# Design review: a minibinder for an FMN-binding transcriptional regulator

How does a small protein cover greasy side chains when charged ones lie right beside them? That is the problem posed by this site on an FMN-binding negative transcriptional regulator from Pseudomonadota, where arginines and lysine border nonpolar residues drawn from helices, strands and a loop. The structures and binding outcomes here are all computed, with no experimental measurement behind them.

Target sequence (possibly one domain of the protein): MYNPSHFRVADTQAIANLIRQHPLGLLISQSPDGVQASPIPFLYFPEEGEQGVLRAHMARANPHWKLLAADPACLVVFQGEQGYISPSWYASKATTHQVVPTWNYVMAQMRGTLAATDDADWLQSQISALTRLQETGRPDPWHVTDAPADFIDRQKRAIVGLEITVTSIEGKWKLSQNRSPADQAGVIENLRNGDGLSGERALAQAMESSGKT

Starting binder, 65 residues: MKRSEFEAMNPAEQVQALAEMHAAKDEDGLLDFLDWYNKSGIDDPAVLQKLQEVMEEEFGGLFQA

Modelled complex:
């Protein structure tokens, strides 16, 4: 991935936080029929193995897992906060006029090798962990055990478990770090004061948090 | 429905069997067909499309993609 040093993030905790907040990853692989992509919610376990493990499941009727069984090399892309940055928000517009538009964004690109499983206990654990992540902090959280066990057993037959051993991680926080503090402050102020339609407040928060590290 | 019955069908018969099992709410039959199809090495576009349609209607959800 094109990733100048200004934007590089290697901190495992920052990568794990991105995945927890934006768990819907894009699973990408080559196949004889071209590049395949499936949107899939993942959990990341950074302490397992050398660079961690990604766990998910997909519909068993989705042929993508069978293509990966034959050629297990894959890529998973996680996308976080993003937004358009107007050159009118830079303080330097008034002085140098040397401003152009861009897009700010937070993302991680993870390479690995996929193994599929239909083990019922593994699937139970993966479904329960993903549900817990999403239900924690809600009033009256739902649990997998709230559904009838025979219904859940049938649901597990309709899915396949995915485990990706991670072999490389590339984090990119493109948050105007290559610009002056005054330009960054102008961007944060305008994103914060937006009407919130494009996630601008969340992007402003990500820029502020990046400055504190 | 048994795996030997699925093997004896042509693709058009397999599409019809999927439709009939779905209309009958034969969840075990649909799951047995899914397991058989994935192990069979069959790659018929019409069968796969019908299989995906009925599986999504009966078992769609639970974070599936």

At the start, the binder's third helix sets Glu27, Asp28 and Asp32 against target Arg154 and Arg157, with Leu31 and Leu34 making nonpolar contacts nearby. Its fourth helix spans target Ala61 and Ala158, and its C-terminal tail reaches target His57, Ile127 and Thr131. Each step mutates the baseline, meaning the best design up to that point.

## 1. Leu34Glu/Phe59His

It seems that Leu34Glu/Phe59His, placed in the baseline, is highly unfavorable to predicted binding. The variant has no dependable docking geometry. Binder Leu34, in the third helix, had rested against target Arg60 and Ala61, and binder Phe59, in the fourth, had covered target Ala158. Making both more polar plausibly costs nonpolar burial, though their separate effects are unknown. The baseline stays.

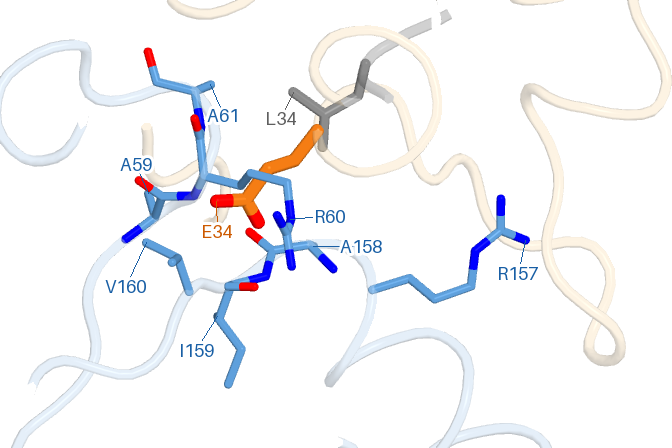
Leu34Glu laid onto the baseline's pose near target Arg60, Ala61 and Ala158, with the old side chain gray, the new one orange and target residues blue. In every panel, a dashed line is a polar contact in that particular model; the text follows the consensus of the predictions, so the two can differ.

## 2. Phe63His

The Phe63His variant has been assessed against the baseline, and its predicted binding is better. In the binder's tail, histidine keeps phenylalanine's contacts with target His57, Leu130 and Thr131 and adds a hydrogen bond to Thr131. A ring with polar nitrogens appears to suit this partly polar spot. Binder Met55 and Gln64 also gain contact with target Ala61 and Ala59, respectively, while binder Ala65 loses its backbone bond to Ala59. His63 is carried forward.

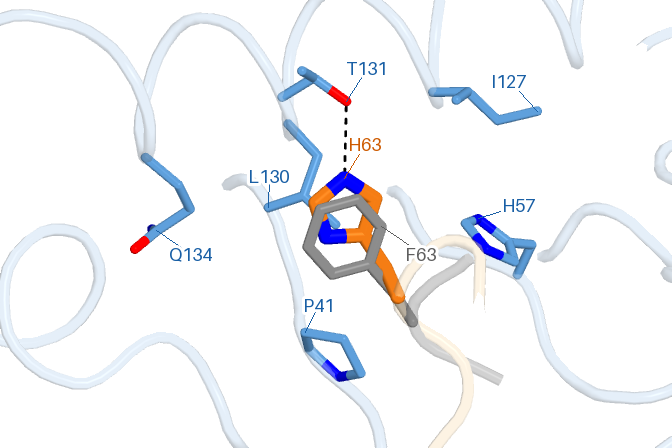
Phe63His beside target His57, Ile127, Leu130 and Thr131.

## 3. Leu31Lys/Asp32Leu

The binder with Leu31Lys/Asp32Leu is a far weaker predicted hit than the baseline. No reliable complex emerges. Binder Leu31 had lain against target Arg154, Arg157 and Ala158, while its neighbor Asp32 formed a salt bridge with Arg157. The pair puts a positive charge near arginines and removes a negative one, so electrostatic mismatch is a likely cause. Both mutations are dropped.

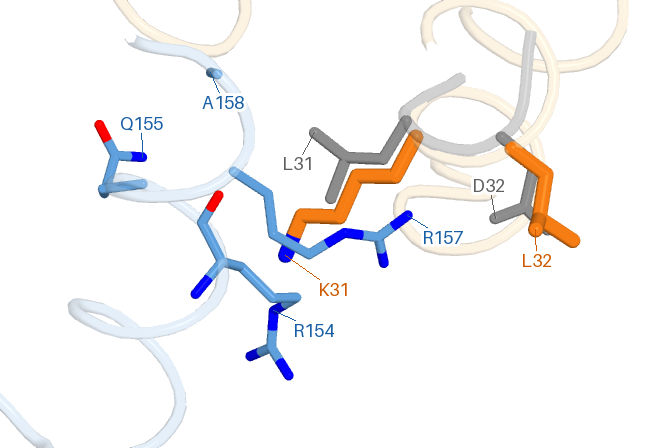
Leu31Lys/Asp32Leu laid onto the baseline's pose beside target Arg154, Arg157 and Ala158.

## 4. Glu27Gly/Leu34Val/Leu62Val

Against the baseline, Glu27Gly/Leu34Val/Leu62Val likely loses heavily on predicted binding. The model cannot place it with confidence. Glycine removes binder Glu27's salt bridge with target Arg154 and may loosen the helix. The valines shorten side chains that had reached target Arg60 and Ala61 (from position 34) and Ile127 (from position 62). Any of these could contribute, and none is kept.

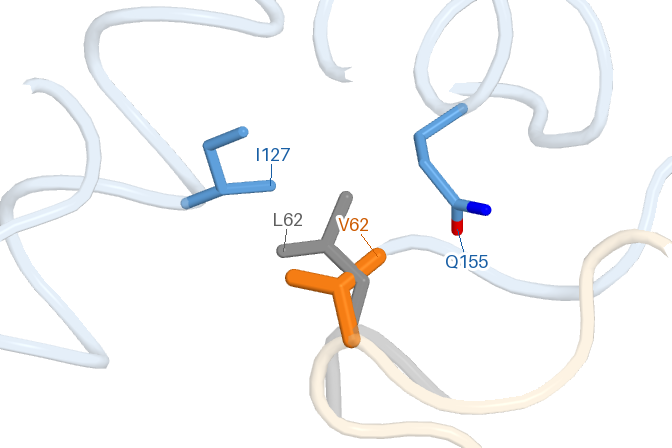
Leu62Val with target Ile127 and Gln155.

## 5. Glu57Asn

Glu57Asn, placed in the baseline, seems inconsequential for predicted binding. Neither side chain at this fourth-helix position touches the target consistently, which fits the tie. Binder Asn38 loses contact with target Trp65, and binder His63 with target His57, at no evident cost. The baseline keeps Glu57.

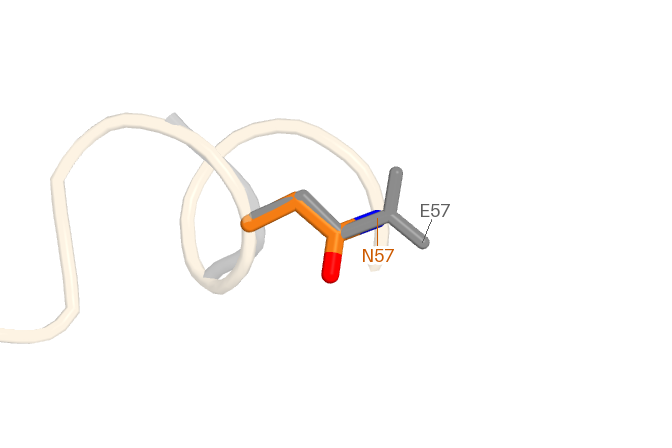
Glu57Asn, with no target residue close enough to be drawn.

## 6. Gln52Ser/Met55Leu/Leu62Phe

The Gln52Ser/Met55Leu/Leu62Phe variant is judged far worse than the baseline in predicted binding. Its placement is uncertain. Binder Gln52 had hydrogen-bonded to the backbone of target Ala61, and binder Met55 had bridged Ala61 and Ala158. Serine may be too short and leucine the wrong shape for those roles, while phenylalanine adds bulk to the tail near target Ile127. The effects cannot be separated, and the baseline stands.

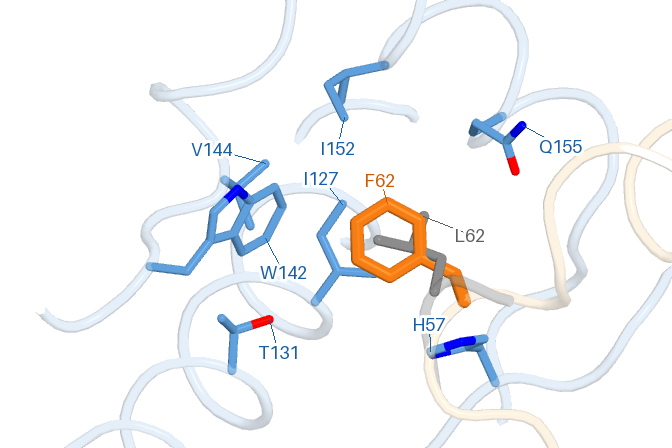
Leu62Phe among target His57, Ile127, Trp142, Val144 and Ile152.

## 7. Leu34Thr/Phe59Arg

With Leu34Thr/Phe59Arg, the binder is predicted to be a much weaker hit than the baseline. No trustworthy arrangement is found. In the baseline, binder Phe59 lies across target Arg154, Gln155 and Ala158, so arginine would bring like charges together. Threonine offers less nonpolar surface than leucine to target Arg60 and Ala61. As in step 1, the two positions change together and share the suspicion. Neither mutation is retained.

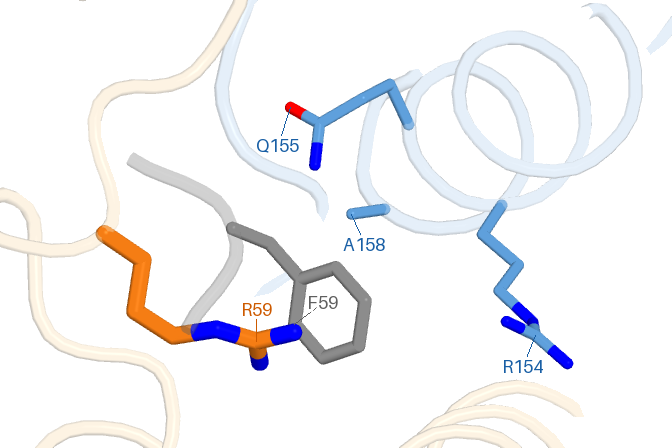
Phe59Arg facing target Arg154, Gln155 and Ala158.

## 8. Glu58Lys/Phe59Glu

Against the baseline, Glu58Lys/Phe59Glu is expected to lose by a wide margin. The binder finds no convincing position. Its Glu58 had only grazed target Gln155, so losing the Phe59 ring over target Ala158 is the more natural explanation, although the new lysine could also be repelled by this basic surface. An acid near target Arg154 does not rescue the pair, which is discarded.

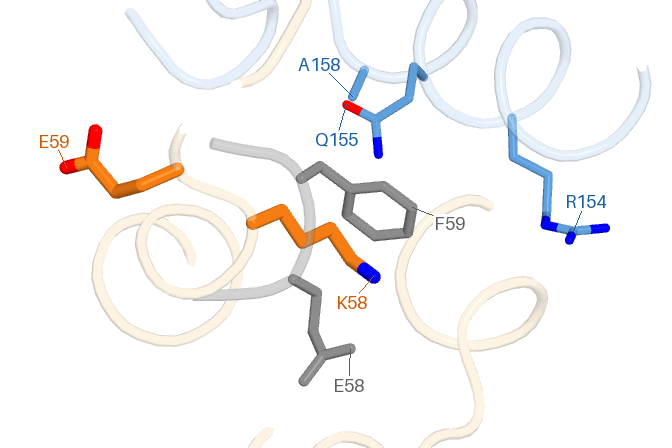
Glu58Lys/Phe59Glu laid onto the baseline's pose near target Arg154, Gln155 and Ala158.

## 9. Asn38Asp/Leu62Phe

It seems that Asn38Asp/Leu62Phe is unfavorable to the baseline's predicted binding. In the binder's third helix, Asn38 had hydrogen-bonded to target Lys66 and the Arg60 backbone; aspartate forms salt bridges with both residues and still touches target Trp65. Binder Phe62 keeps the backbone bond to target His57 and reaches beyond Ile127 to Trp142, Val144, Ile152 and Gln155.

Meanwhile binder Leu34 loses target Ala61, and binder Gln64 loses target Ile159. The larger ring may displace the tail, but the contacts do not clearly explain the decline. The baseline is unchanged.

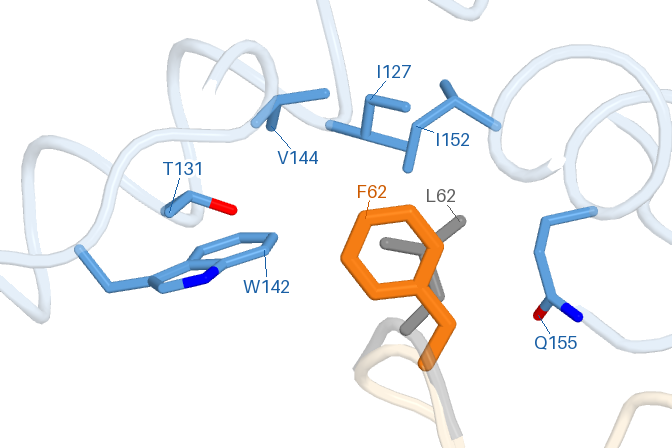
Leu62Phe beside target Ile127, Trp142, Val144, Ile152 and Gln155.

## 10. Glu27Ile/Phe59Tyr/Ala65Gln

The Glu27Ile/Phe59Tyr/Ala65Gln variant, compared with the baseline, is judged worse in predicted binding. Binder Ile27 only brushes target Arg154, where glutamate had formed a salt bridge. Tyr59 preserves phenylalanine's contacts. Gln65, replacing a loosely engaged terminal alanine, meets target Pro39 and Ile40 and bonds backbone to backbone with target Ala59. These gains may not repay the lost salt bridge and the looser fit of binder Met55 at target Ala61 and binder His63 at target Thr131. The set is dropped.

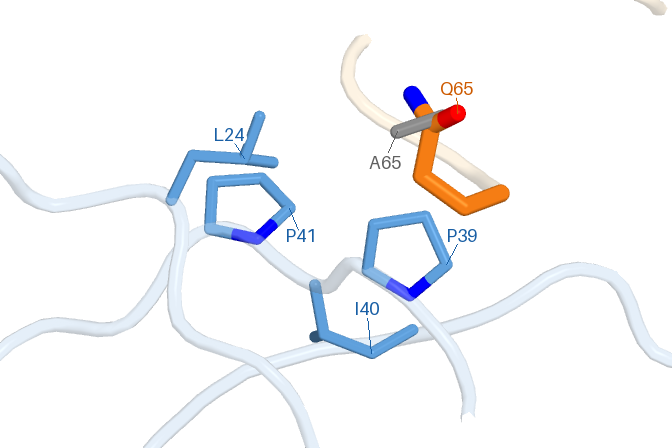
Ala65Gln near target Leu24, Pro39, Ile40 and Pro41.

## 11. Glu56Asp/Glu57Asn/Glu58Asn

The binder with Glu56Asp/Glu57Asn/Glu58Asn is a stronger predicted hit than the baseline. Contacts do not explain this: binder positions 56 and 57 have no lasting target partner, and position 58 skims target Gln155 before and after. Thinning the fourth helix's cluster of negative charge might help indirectly. Since Glu57Asn alone was neutral, the gain probably involves the other mutations. All three join the baseline.

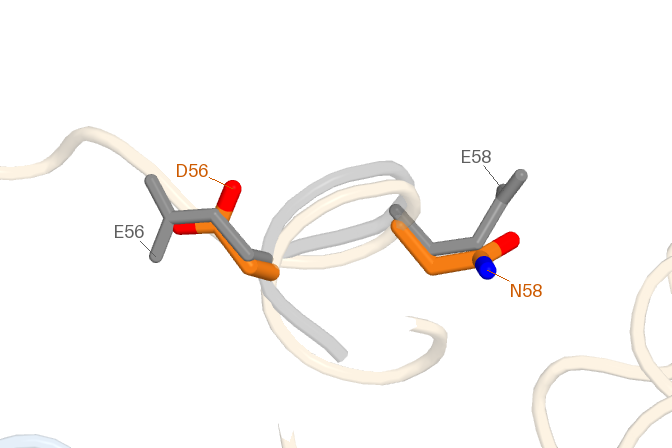
Glu56Asp and Glu58Asn, with no target residue near enough to be drawn.

## 12. Leu31Met

Against the baseline, Leu31Met likely loses badly on computed binding. Binder Leu31 fits against target Arg154, Arg157 and Ala158, whereas methionine retains only Arg157. Binder Asp32 also loses its salt bridge with Arg157, and binder Asn38 its bond to the target's Arg60 backbone; a new contact between binder Leu62 and target Gln155 does not compensate. Both side chains are nonpolar, so leucine's branched shape appears to be what seats this helix. Leu31 stays.

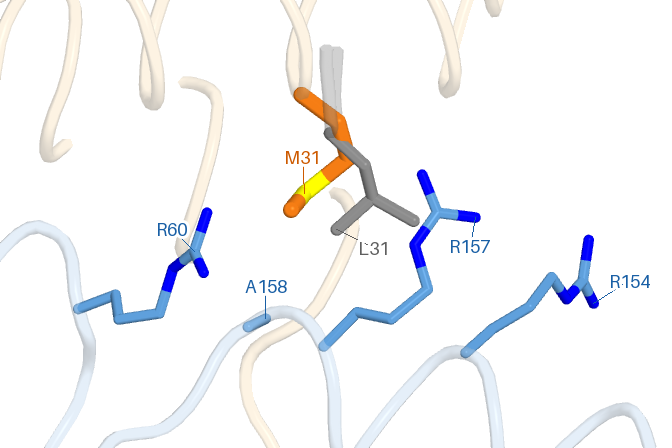
Leu31Met beside target Arg60, Arg154, Arg157 and Ala158.

## 13. His63Trp

Placed in the baseline, His63Trp appears strongly unfavorable to predicted binding. The complex can no longer be modelled reliably. Binder His63 had nestled against target His57 and Leu130 and hydrogen-bonded to Thr131. Since both phenylalanine and histidine fit here, tryptophan's fused rings are probably too large. His63 remains.

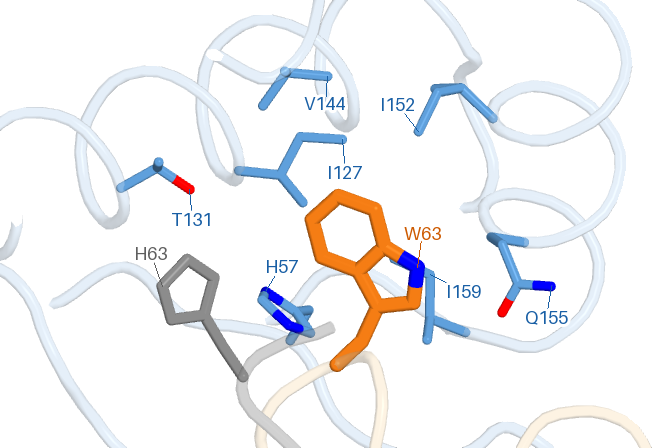
His63Trp among target His57, Ile127, Thr131 and Ile159.

## 14. Ser4Glu/Asn38Asp

The Ser4Glu/Asn38Asp variant is judged better than the baseline in predicted binding. Binder position 4, in the first helix, has no persistent target contact either way. Asp38 trades asparagine's bond to the target's Arg60 backbone for salt bridges with Arg60 and Lys66, while staying against Trp65. Binder Leu34 again loses target Ala61.

Charge pairing is the likely benefit, though Asn38Asp is never tested alone. Its return also points to Leu62Phe as the probable burden in step 9. Both mutations are carried forward.

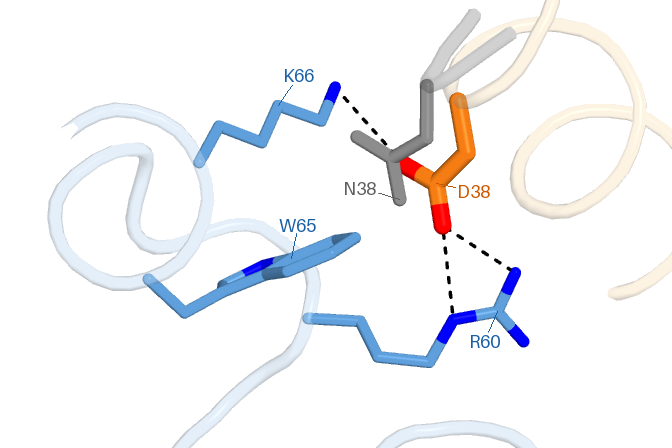
Asn38Asp with target Arg60, Trp65 and Lys66.

## 15. Leu31Met/Asp35Glu/Asn58Gln

With Leu31Met/Asp35Glu/Asn58Gln, the binder is a far weaker predicted hit than the baseline. Binder Met31 touches target Arg157 and Ala158 but misses Arg154. Binder Asp35 had paired with target Arg60 and Arg157, while the longer glutamate keeps only Arg157. Position 58 remains peripheral. Binder Asp28 and Asp32 lose their salt bridges too, despite some new contacts elsewhere. Leu31Met was already very costly alone, so the other mutations cannot be judged. None is adopted.

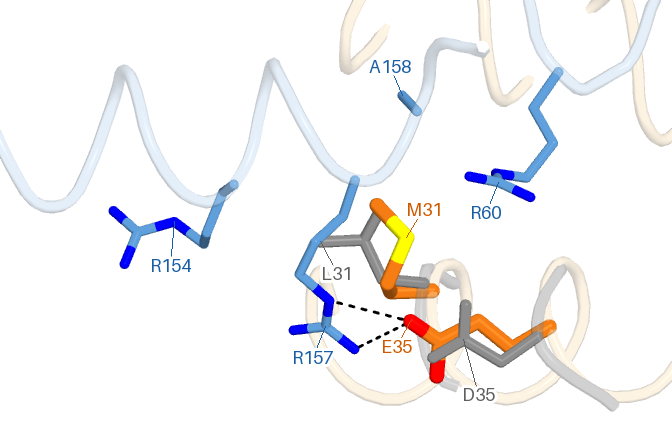
Leu31Met/Asp35Glu facing target Arg60, Arg154, Arg157 and Ala158.

## 16. Leu34Trp/Leu62Ile/Ala65Arg

Against the baseline, Leu34Trp/Leu62Ile/Ala65Arg is predicted to lose heavily. Its docking is unresolved. Binder Leu34 had touched target Arg60, Leu62 had met target Ile127, and Ala65 had rested on target Pro39. Added bulk at 34 and 65, or branching nearer the backbone at 62, could each spoil the fit. The baseline holds.

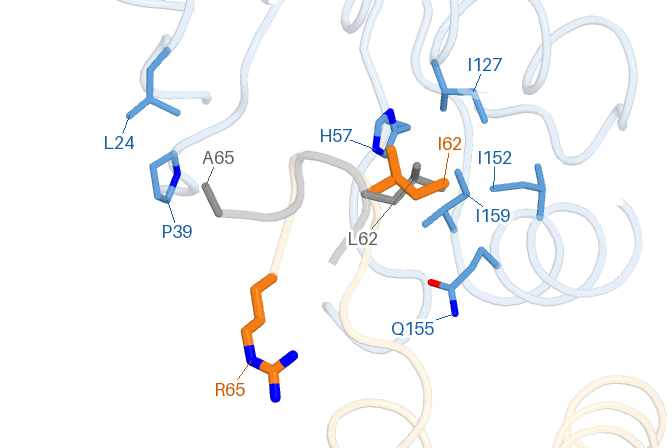
Leu62Ile and Ala65Arg near target Pro39, His57, Ile127 and Ile159.

## 17. Gln14Leu/Trp36Leu

It seems that Gln14Leu/Trp36Leu, introduced into the baseline, is favorable to predicted binding. Neither binder position, in the second and third helices respectively, engages the target steadily before or after, and binder Met55 loses contact with target Ala158. The interface therefore offers no explanation; the leucines may improve the binder's own fold. Both are kept.

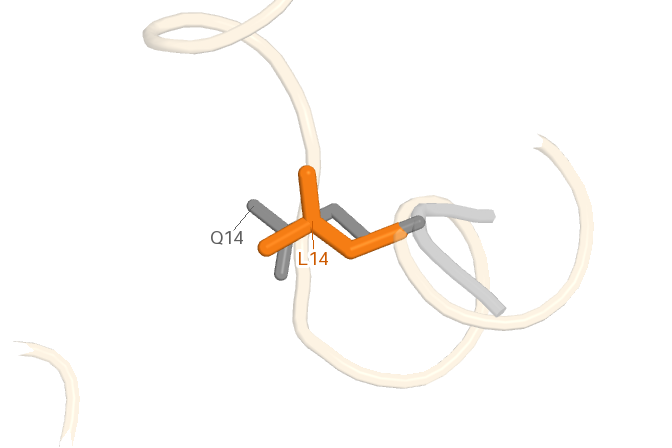
Gln14Leu, with no target residue within drawing range.

## The resulting design

The best design is that of step 17, carrying Ser4Glu/Gln14Leu/Trp36Leu/Asn38Asp/Glu56Asp/Glu57Asn/Glu58Asn/Phe63His. Its predicted binding is far better than the starting binder's, and its interface is modelled with confidence.

Final binder: MKREEFEAMNPAELVQALAEMHAAKDEDGLLDFLDLYDKSGIDDPAVLQKLQEVMDNNFGGLHQA

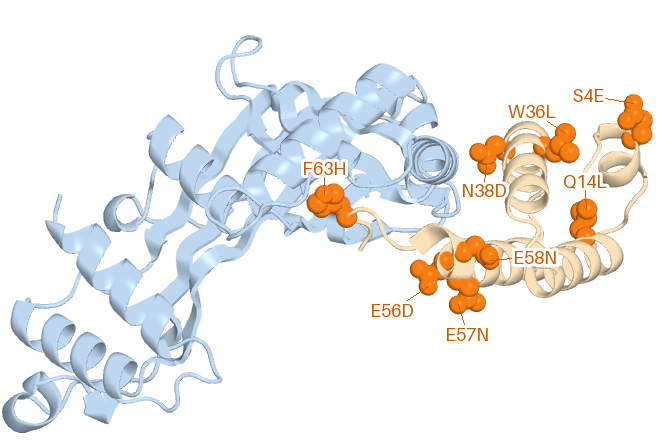
The whole final complex, with the target pale blue, the binder pale orange and side chains that differ from the start as orange spheres.

## What this target wants

The predictions favor a row of acids along the binder's third helix: Asp28 for target Arg154, Asp32 for Arg157, Asp35 for Arg60 and Arg157, and Asp38 for Arg60 and Lys66. Among them, position 31 needs leucine's shape against target Ala158 and the neighboring arginines, since even methionine is costly. Binder Leu34 is best preserved, although every replacement came with other mutations.

On the binder's fourth helix, the favored arrangement has Gln52 bonding to the backbone of target Ala61, Met55 covering that residue, and Phe59 lying over target Arg154 and Ala158. In the tail, it has Leu62 against target Ile127 and a small, hydrogen-bonding ring, His63, beside target Thr131. Binder Gln64 and Ala65 finish the interface at target Ile159 and Pro39.

The predictions argue against tryptophan at binder position 63 and, on the weaker evidence of combined mutations, against charge at 31 or 59, removing the acids that face arginines, and resizing Leu62. Extra contacts alone do not guarantee a predicted gain, and positions away from the interface are worth exploring once these anchors are in place.